Mutating a minibinder against a GyrI-like domain-containing protein

The target is a GyrI-like domain-containing protein from Apibacter.

Target sequence: MKNLETIQEFSIIGISVRTNNTDNNASVDLGVLWERFYLENIRNQITNRISEDIYCVYTDYASDYKGEYTAIIGYKVDSIDFIPDGMTSCSISQGNFLKYNLKGNIASVASVWQKIWAEDSVLNREYSADFDVYKSISTDIDHIDMDVFVAVSLR

Starting minibinder sequence: MFFEFYFDFNEDLTDENRVKLFKARVNLLKRYFSKQKDDEDPDVSEYAEPLAKQTYARAREMLKEVDDEEIRKKLSKLIKEIEELLREHQ

Here is the predicted structure of the unmutated complex.
């Protein structure tokens, strides 16, 4: 299920990697980035979080989904005036996004992104920044509650 | 826990990409354990050992099912590296 939403400007701080979707490079690079996120205790280093939801932002696209992009895993913050060593910030401008809500198991995330890529030619994507929002998960992997936001142009 | 989430997220990897992920993870764990003496963050310490043990178990399970000799050599090397990491750090 997807809905069009206007999202107000916000910023995140997190750790990043440059990757691409060819030959499962993103699956490996993002997997390692998630492992760094926990092993380096990134949550505790970002002290001005305004939400406990974890954001994974895809930005700095070289072209479309077939090219290179930067992935950032972190938290929504009230200021980017201080950025811890080894981290980066990203500010997402106010814009229109297609929101996909996913409830169920983790396999649904890959399925949603596969659908988005298959529909790329008709979604009118901006390739400014897109993001996943991982809501607090207190139970098992079959009870994921997360959103995927894809930037689109209304023109 | 998130450990289960991101491992399941990678379930569709080929054998070669699974080994690539395991190798990158072991290299990350080596860097963490080399800094352990000065690490005063117990939350980071709590994640590293379980991740190493899980990777060890999964690599051994994979070695039982894979026929490709080059992948088997890489898995055997990784298993030995993880054993050394776990022995040196309890």
């Amino acid at each position: 299920m997807k809905n069009l939403e206007t999202i107000q400007e916000f910023s995140i701080i997190g750790i990043s990697v440059r990757t691409n979707n060819t030959d499962n490079n993103a699956s490996v690079d993002l997997g390692v980035l998630w492992e760094r996120f926990y092993l380096e205790n990134i949550r505790n280093q970002i002290t001005n979080r305004i939400s406990e939801d974890i954001y994974c932002v895809y930005t700095d696209y070289a072209s479309d989904y077939k090219g290179e992009y930067t992935a950032i895993i972190g938290y929504k913050v009230d200021s980017i005036d201080f950025i811890p060593d080894g981290m980066t910030s990203c500010s997402i401008s106010q814009g229109n996004f297609l929101k996909y809500n996913l409830k169920g198991n983790i396999a649904s995330v890959a399925s949603v992104w596969q659908k988005i890529w298959a529909e790329d030619s008709v979604l009118n994507r901006e390739y400014s920044a897109d993001f996943d929002v991982y809501k607090s998960i207190s139970t098992d992997i079959d009870h994921i509650d997360m959103d995927v936001f894809v930037a689109v142009s209304l023109r | 826990m998130f450990f289960e989430f991101y491992f399941d997220f990678n379930e569709d990897l080929t054998d070669e990409n699974r080994v690539k992920l395991f190798k990158a993870r072991v290299n990350l764990l080596k860097r963490y354990f080399s800094k352990q003496k000065d690490d005063e963050d117990p939350d980071v310490s709590e994640y590293a050992e379980p991740l190493a043990k899980q990777t060890y178990a999964r690599a051994r399970e994979m070695l039982k099912e894979v026929d490709d000799e080059e992948i088997r050599k890489k898995l055997s090397k990784l298993i030995k590296e993880i054993e050394e990491l776990l022995r040196e750090h309890q």

All structures and binding effects described here were predicted by computation, and none is an experimental result.

1. The first variant made the mutation L28F in helix 1 of the starting binder, where leucine lay against E35, R36 and L39 of a target helix. It was a far poorer predicted binder, and the starting design remained the running best. The variant could not be placed reliably on the target, perhaps because a rigid ring was too bulky for the space leucine filled.

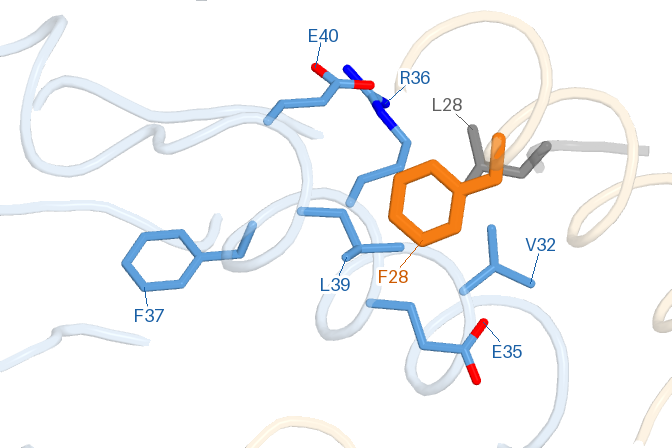
L28F near target E35, R36 and L39, with the old side chain in gray, the new one in orange and target residues in blue. Throughout, dashed lines are the polar contacts of just the one model drawn; the text follows the consensus of the predictions, so the two can differ.

2. K20R in helix 1 was paired with V44I in helix 2. The lysine had touched target V28, and the valine target L39, E40 and N41. Predicted binding was much stronger, and this became the running best. R20 kept V28 and added a salt bridge to target D29, while I44 met target Y38, L39 and N41. Binder N17 gained a hydrogen bond to target N25, and binder D41 lost one to target N41. Either the charge pair or the larger hydrophobic side chain could have helped.

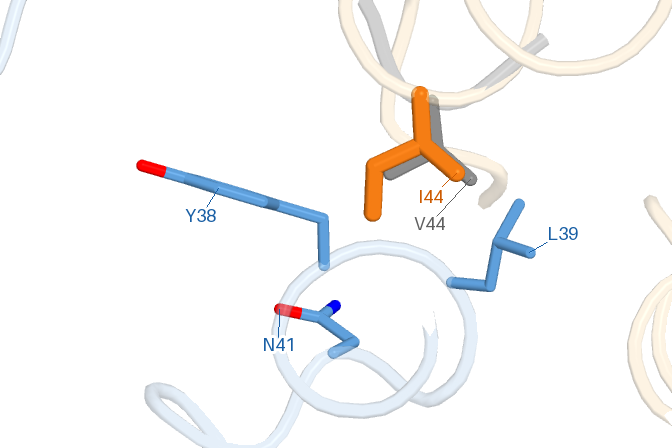
V44I beside target Y38, L39 and N41, with the old binder superimposed on the new pose.

3. R20F replaced the new arginine, which touched target V28 and paired with D29. The variant ranked far worse and was dropped. Phenylalanine still reached V28, but the salt bridge disappeared, as did hydrogen bonds from binder N17 to target N25 and the D23 backbone. Hydrophobic contact alone apparently could not replace this polar network.

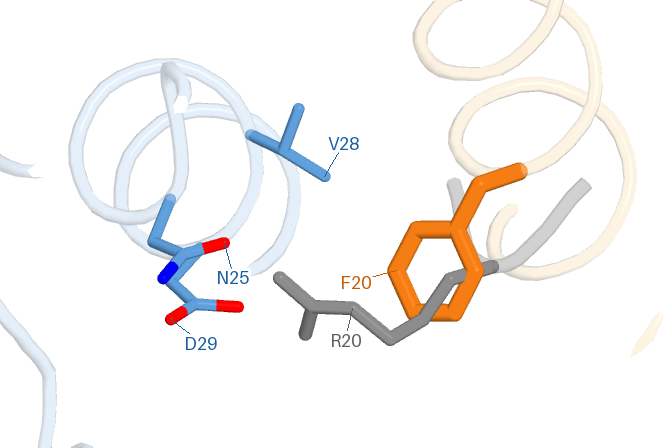
R20F with target N25, V28 and D29.

4. K35I changed a binder loop lysine that only grazed target E40. Predicted binding was weaker, so lysine stayed. Isoleucine made no consistent contact, and binder L29 lost touch with target L39. Removing a positive charge near an acidic surface may have mattered, though such a marginal contact explains little.

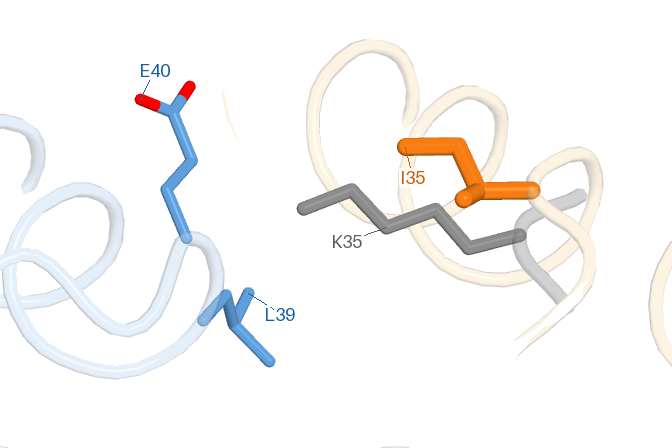
K35I near target L39 and E40.

5. L29V and I44T were introduced together. Binder L29 had rested on target L39, and I44 on target Y38, L39 and N41. This was a much poorer predicted binder, and neither mutation was kept. The binder repositioned, with V29 off the target, T44 against target E40 and N41, and binder R31 near the like-charged target R36. Both smaller side chains had left L39, suggesting that it needed hydrophobic cover, but their effects could not be separated.

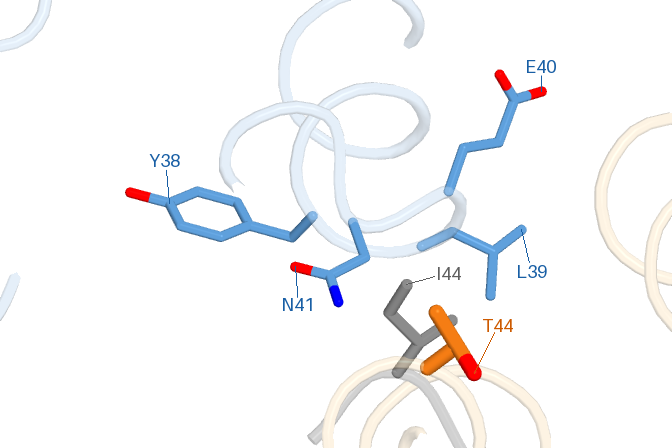
I44T with target Y38, L39, E40 and N41, the old binder overlaid on the new pose.

6. The next variant combined R25Y and Y47W. R25, in helix 1, had formed a salt bridge with target E35, and Y47, in helix 2, had touched target L39. It ranked far worse, leaving the running best unchanged. No dependable binding arrangement emerged. Loss of the charge pair, crowding by the new rings, or both could have been responsible.

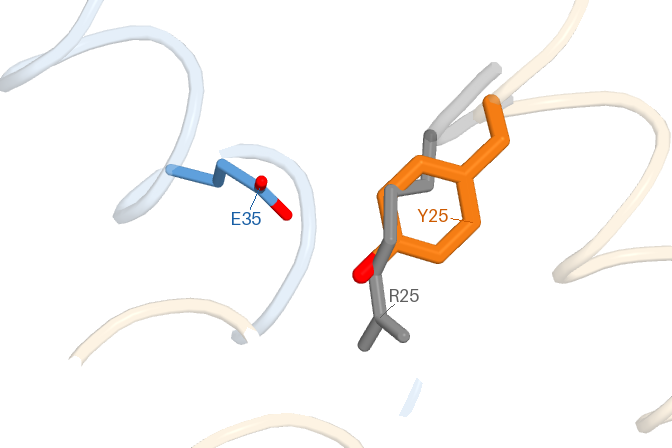
R25Y next to target E35.

7. R20Y put tyrosine in place of the arginine that met target V28 and D29. Predicted binding was far weaker, and arginine was retained. The model could not settle on a complex. Tyrosine can donate a hydrogen bond but, like phenylalanine, lacks the positive charge that probably suited D29.

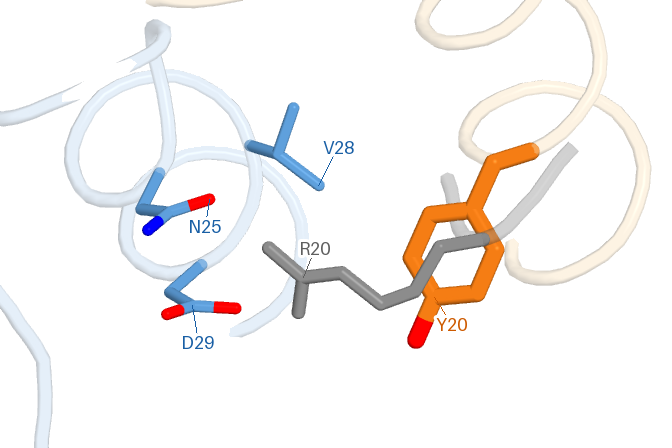
R20Y with target N25, V28 and D29.

8. F2I altered the binder's N-terminal loop, where phenylalanine contacted target W34 and Y38. The variant ranked about the same and was not adopted. Isoleucine kept W34 and exchanged Y38 for target I106, so this hydrophobic patch seemed to accept either a ring or a branched side chain at position 2.

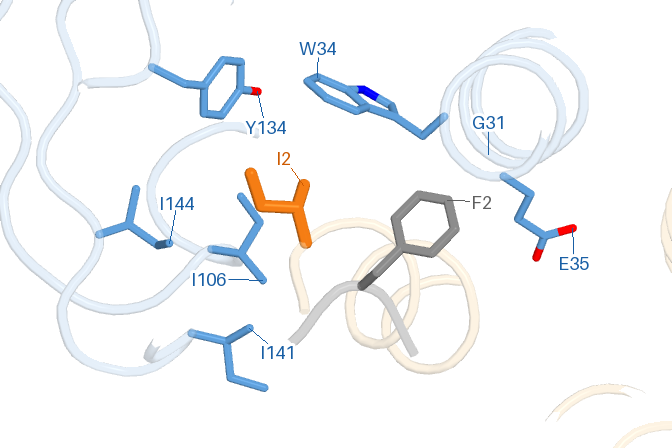
F2I among target residues including W34, I106 and Y134.

9. L21W enlarged a helix 1 residue whose leucine had touched only target V28. The result was a better predicted binder and became the running best. Tryptophan spread across target V28, G31, V32 and E35 and hydrogen-bonded to E35, although binder N17 lost its bond to target N25. Because glycine has no side chain, G31 probably left room for the broad indole ring, whose NH can donate to a carboxylate.

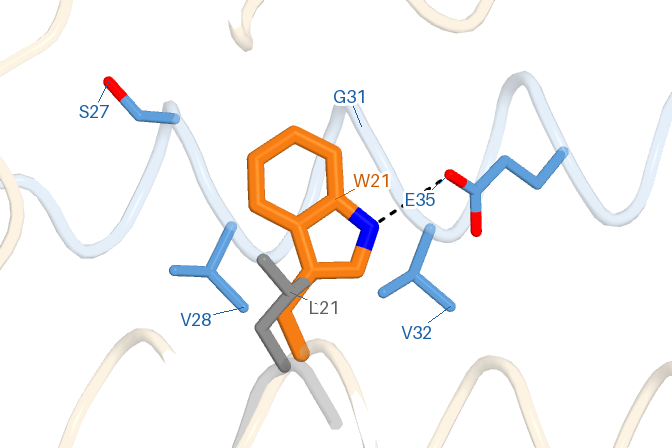
L21W with target V28, G31, V32 and E35.

10. Y6F removed the hydroxyl from an N-terminal loop tyrosine lying against target I106. Predicted binding was essentially unchanged, and tyrosine stayed. Phenylalanine touched target W34 as well as I106, and binder F7 reached target E35. The hydroxyl appeared dispensable, and the added contacts brought no evident benefit.

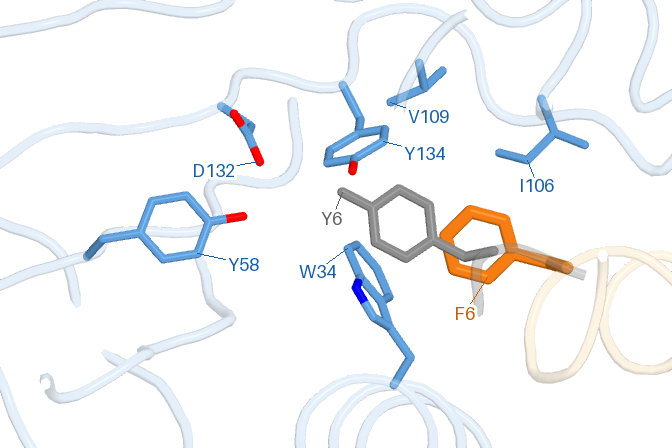
Y6F near target W34, I106 and Y134.

11. F5D in the N-terminal loop came with A48S in helix 2. F5 had no persistent target contact, and A48 only brushed target L39. The pair ranked much worse and was discarded. D5 touched target I141, S48 made no lasting contact, and binder W21 lost both its packing and its hydrogen bond with target E35. Added polarity near hydrophobic surfaces may have unsettled the interface, but neither mutation was tested alone.

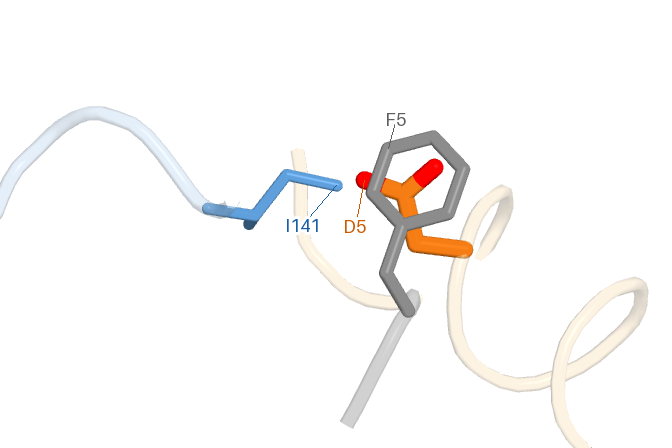
F5D beside target I141.

12. Y47L replaced the helix 2 tyrosine that now lay against target Y38 and L39. This was a comparable predicted binder, so the running best stood. Leucine made no regular contact with the target, which suggested that the tyrosine's contacts contributed little. A residue can sit at an interface without being essential to it.

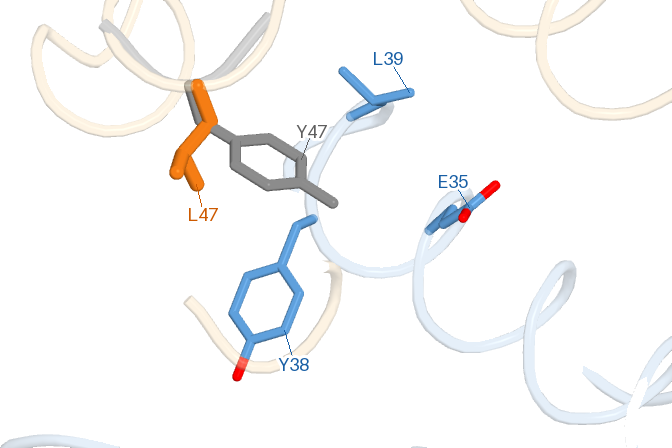
Y47L with target E35, Y38 and L39.

13. F3V and R25Q were made together. Binder F3 had contacted target W34 and Y38, while R25 paired with target E35. Predicted binding was much weaker, and both were rejected. The binder settled differently: V3 moved to E35, Q25 offered E35 only a neutral hydrogen bond, and binder W21 lost its own bond to that residue. Losing either the aromatic packing or the salt bridge could account for the decline.

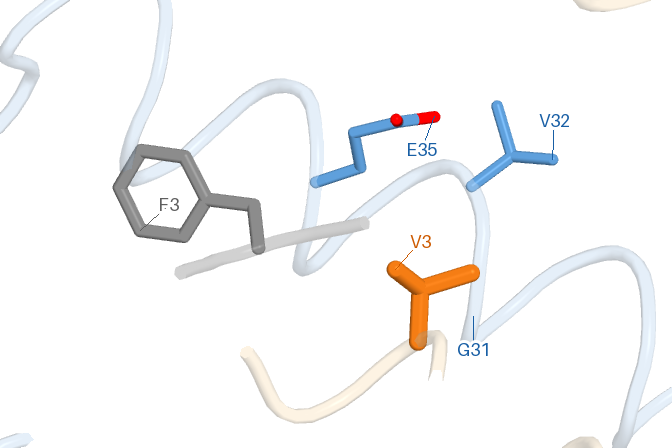
F3V near target G31, V32 and E35, with the old binder aligned to the new pose.

14. R20K restored the original lysine. In the running best, the arginine touched target V28, paired with D29 and also hydrogen-bonded to N25. The variant ranked far worse, so R20 stayed. Lysine kept only the V28 contact, despite its positive charge. Arginine's reach and multiple hydrogen-bond donors probably let it engage partners that lysine and the aromatic rings missed. This also suggested that K20R had contributed to the gain in variant 2.

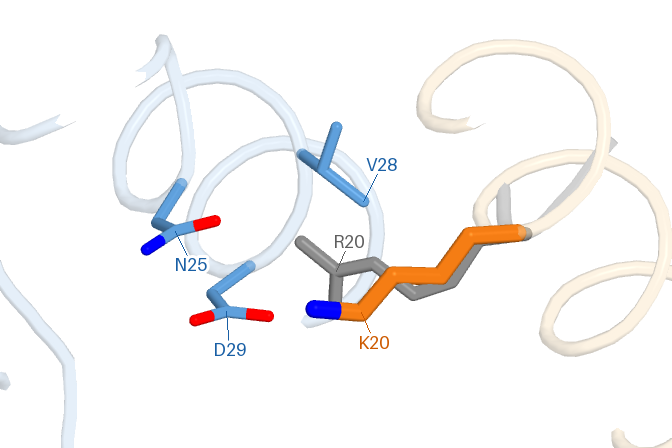
R20K with target N25, V28 and D29.

15. E4N and F5P changed neighboring N-terminal loop residues, neither of which had held a consistent target contact. Predicted binding was stronger, and both entered the running best. N4 hydrogen-bonded to the backbone of target G31 and touched W34, while P5 nestled against target W34, I106 and Y134. The backbone of binder F3 gained a hydrogen bond to target Y38. Proline may have restrained the loop, and asparagine removed a negative charge near target E35, but the credit could not be divided.

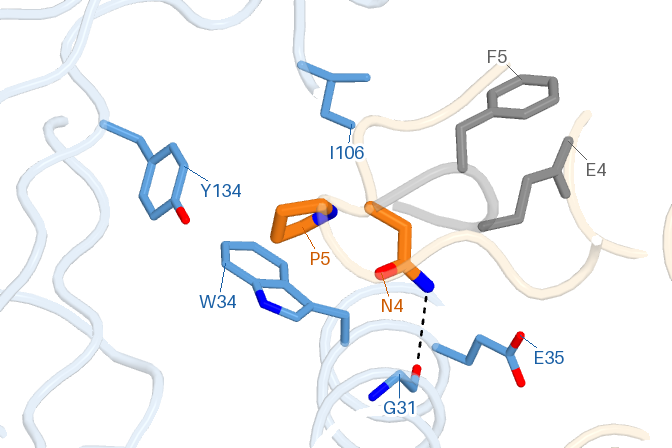
E4N and F5P with target G31, W34, I106 and Y134, the old binder superimposed on the new pose.

16. R25S, on its own, shortened the side chain that lay along target E35 and formed a salt bridge with it. It was a poorer predicted binder and was not carried forward. Serine still hydrogen-bonded to E35, but the binder moved, and its F3 and P5 lost target I106. As with the paired tyrosine and glutamine mutations, the result was consistent with E35 preferring a long, positively charged partner.

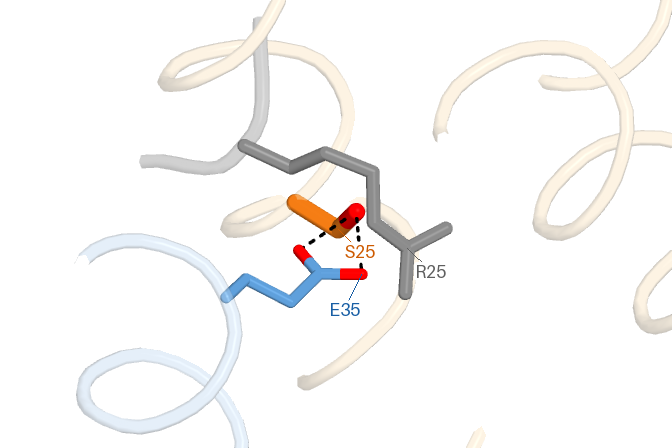
R25S next to target E35.

17. M1S replaced the binder's first residue, a methionine in faint contact with target T139. The variant ranked better and became the running best. Serine only skimmed target Y38, T139 and D140, while binder L51 gained contact with target E35 and I44 lost target L39. A small polar residue might suit this loop edge, but the contacts gave no clear explanation.

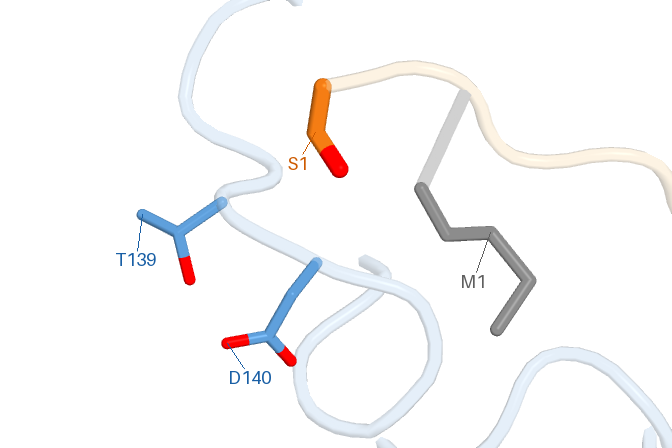
M1S near target T139 and D140, with the old binder overlaid on the new pose.

The best design overall was variant 17, carrying M1S, E4N, F5P, K20R, L21W and V44I. It was a far better predicted binder than the starting design, and its interface was modelled with confidence.

Final sequence: SFFNPYFDFNEDLTDENRVRWFKARVNLLKRYFSKQKDDEDPDISEYAEPLAKQTYARAREMLKEVDDEEIRKKLSKLIKEIEELLREHQ

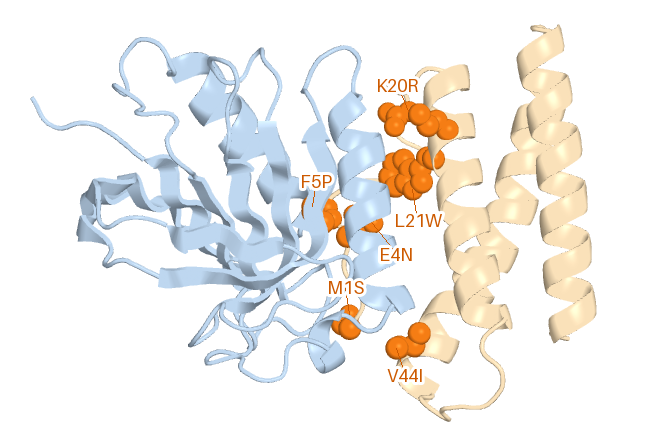
The final complex, with the target in pale blue, the binder in pale orange and side chains that differ from the start as orange spheres.

Overall, the predictions favored a binder whose helix 1 followed the target helix from V28 to L39. Arginine at binder position 20 supplied the partner for target D29, and arginine at 25 the partner for E35. Between them, tryptophan at 21 covered the surface around target G31, and leucine at 28 fitted against E35, R36 and L39. Hydrophobic L29 and I44 were favored over a smaller, more polar pair. In the N-terminal loop, the preferred arrangement set binder F3, N4 and P5 against target W34, with F3 and P5 also reaching I106, and had serine at position 1.

Binder positions 2, 6 and 47 tolerated the hydrophobic replacements tried singly. The predictions argued against lysine or aromatic rings at 20, losing the arginine at 25, phenylalanine at 28, isoleucine at 35, and the combination of aspartate at 5 with serine at 48.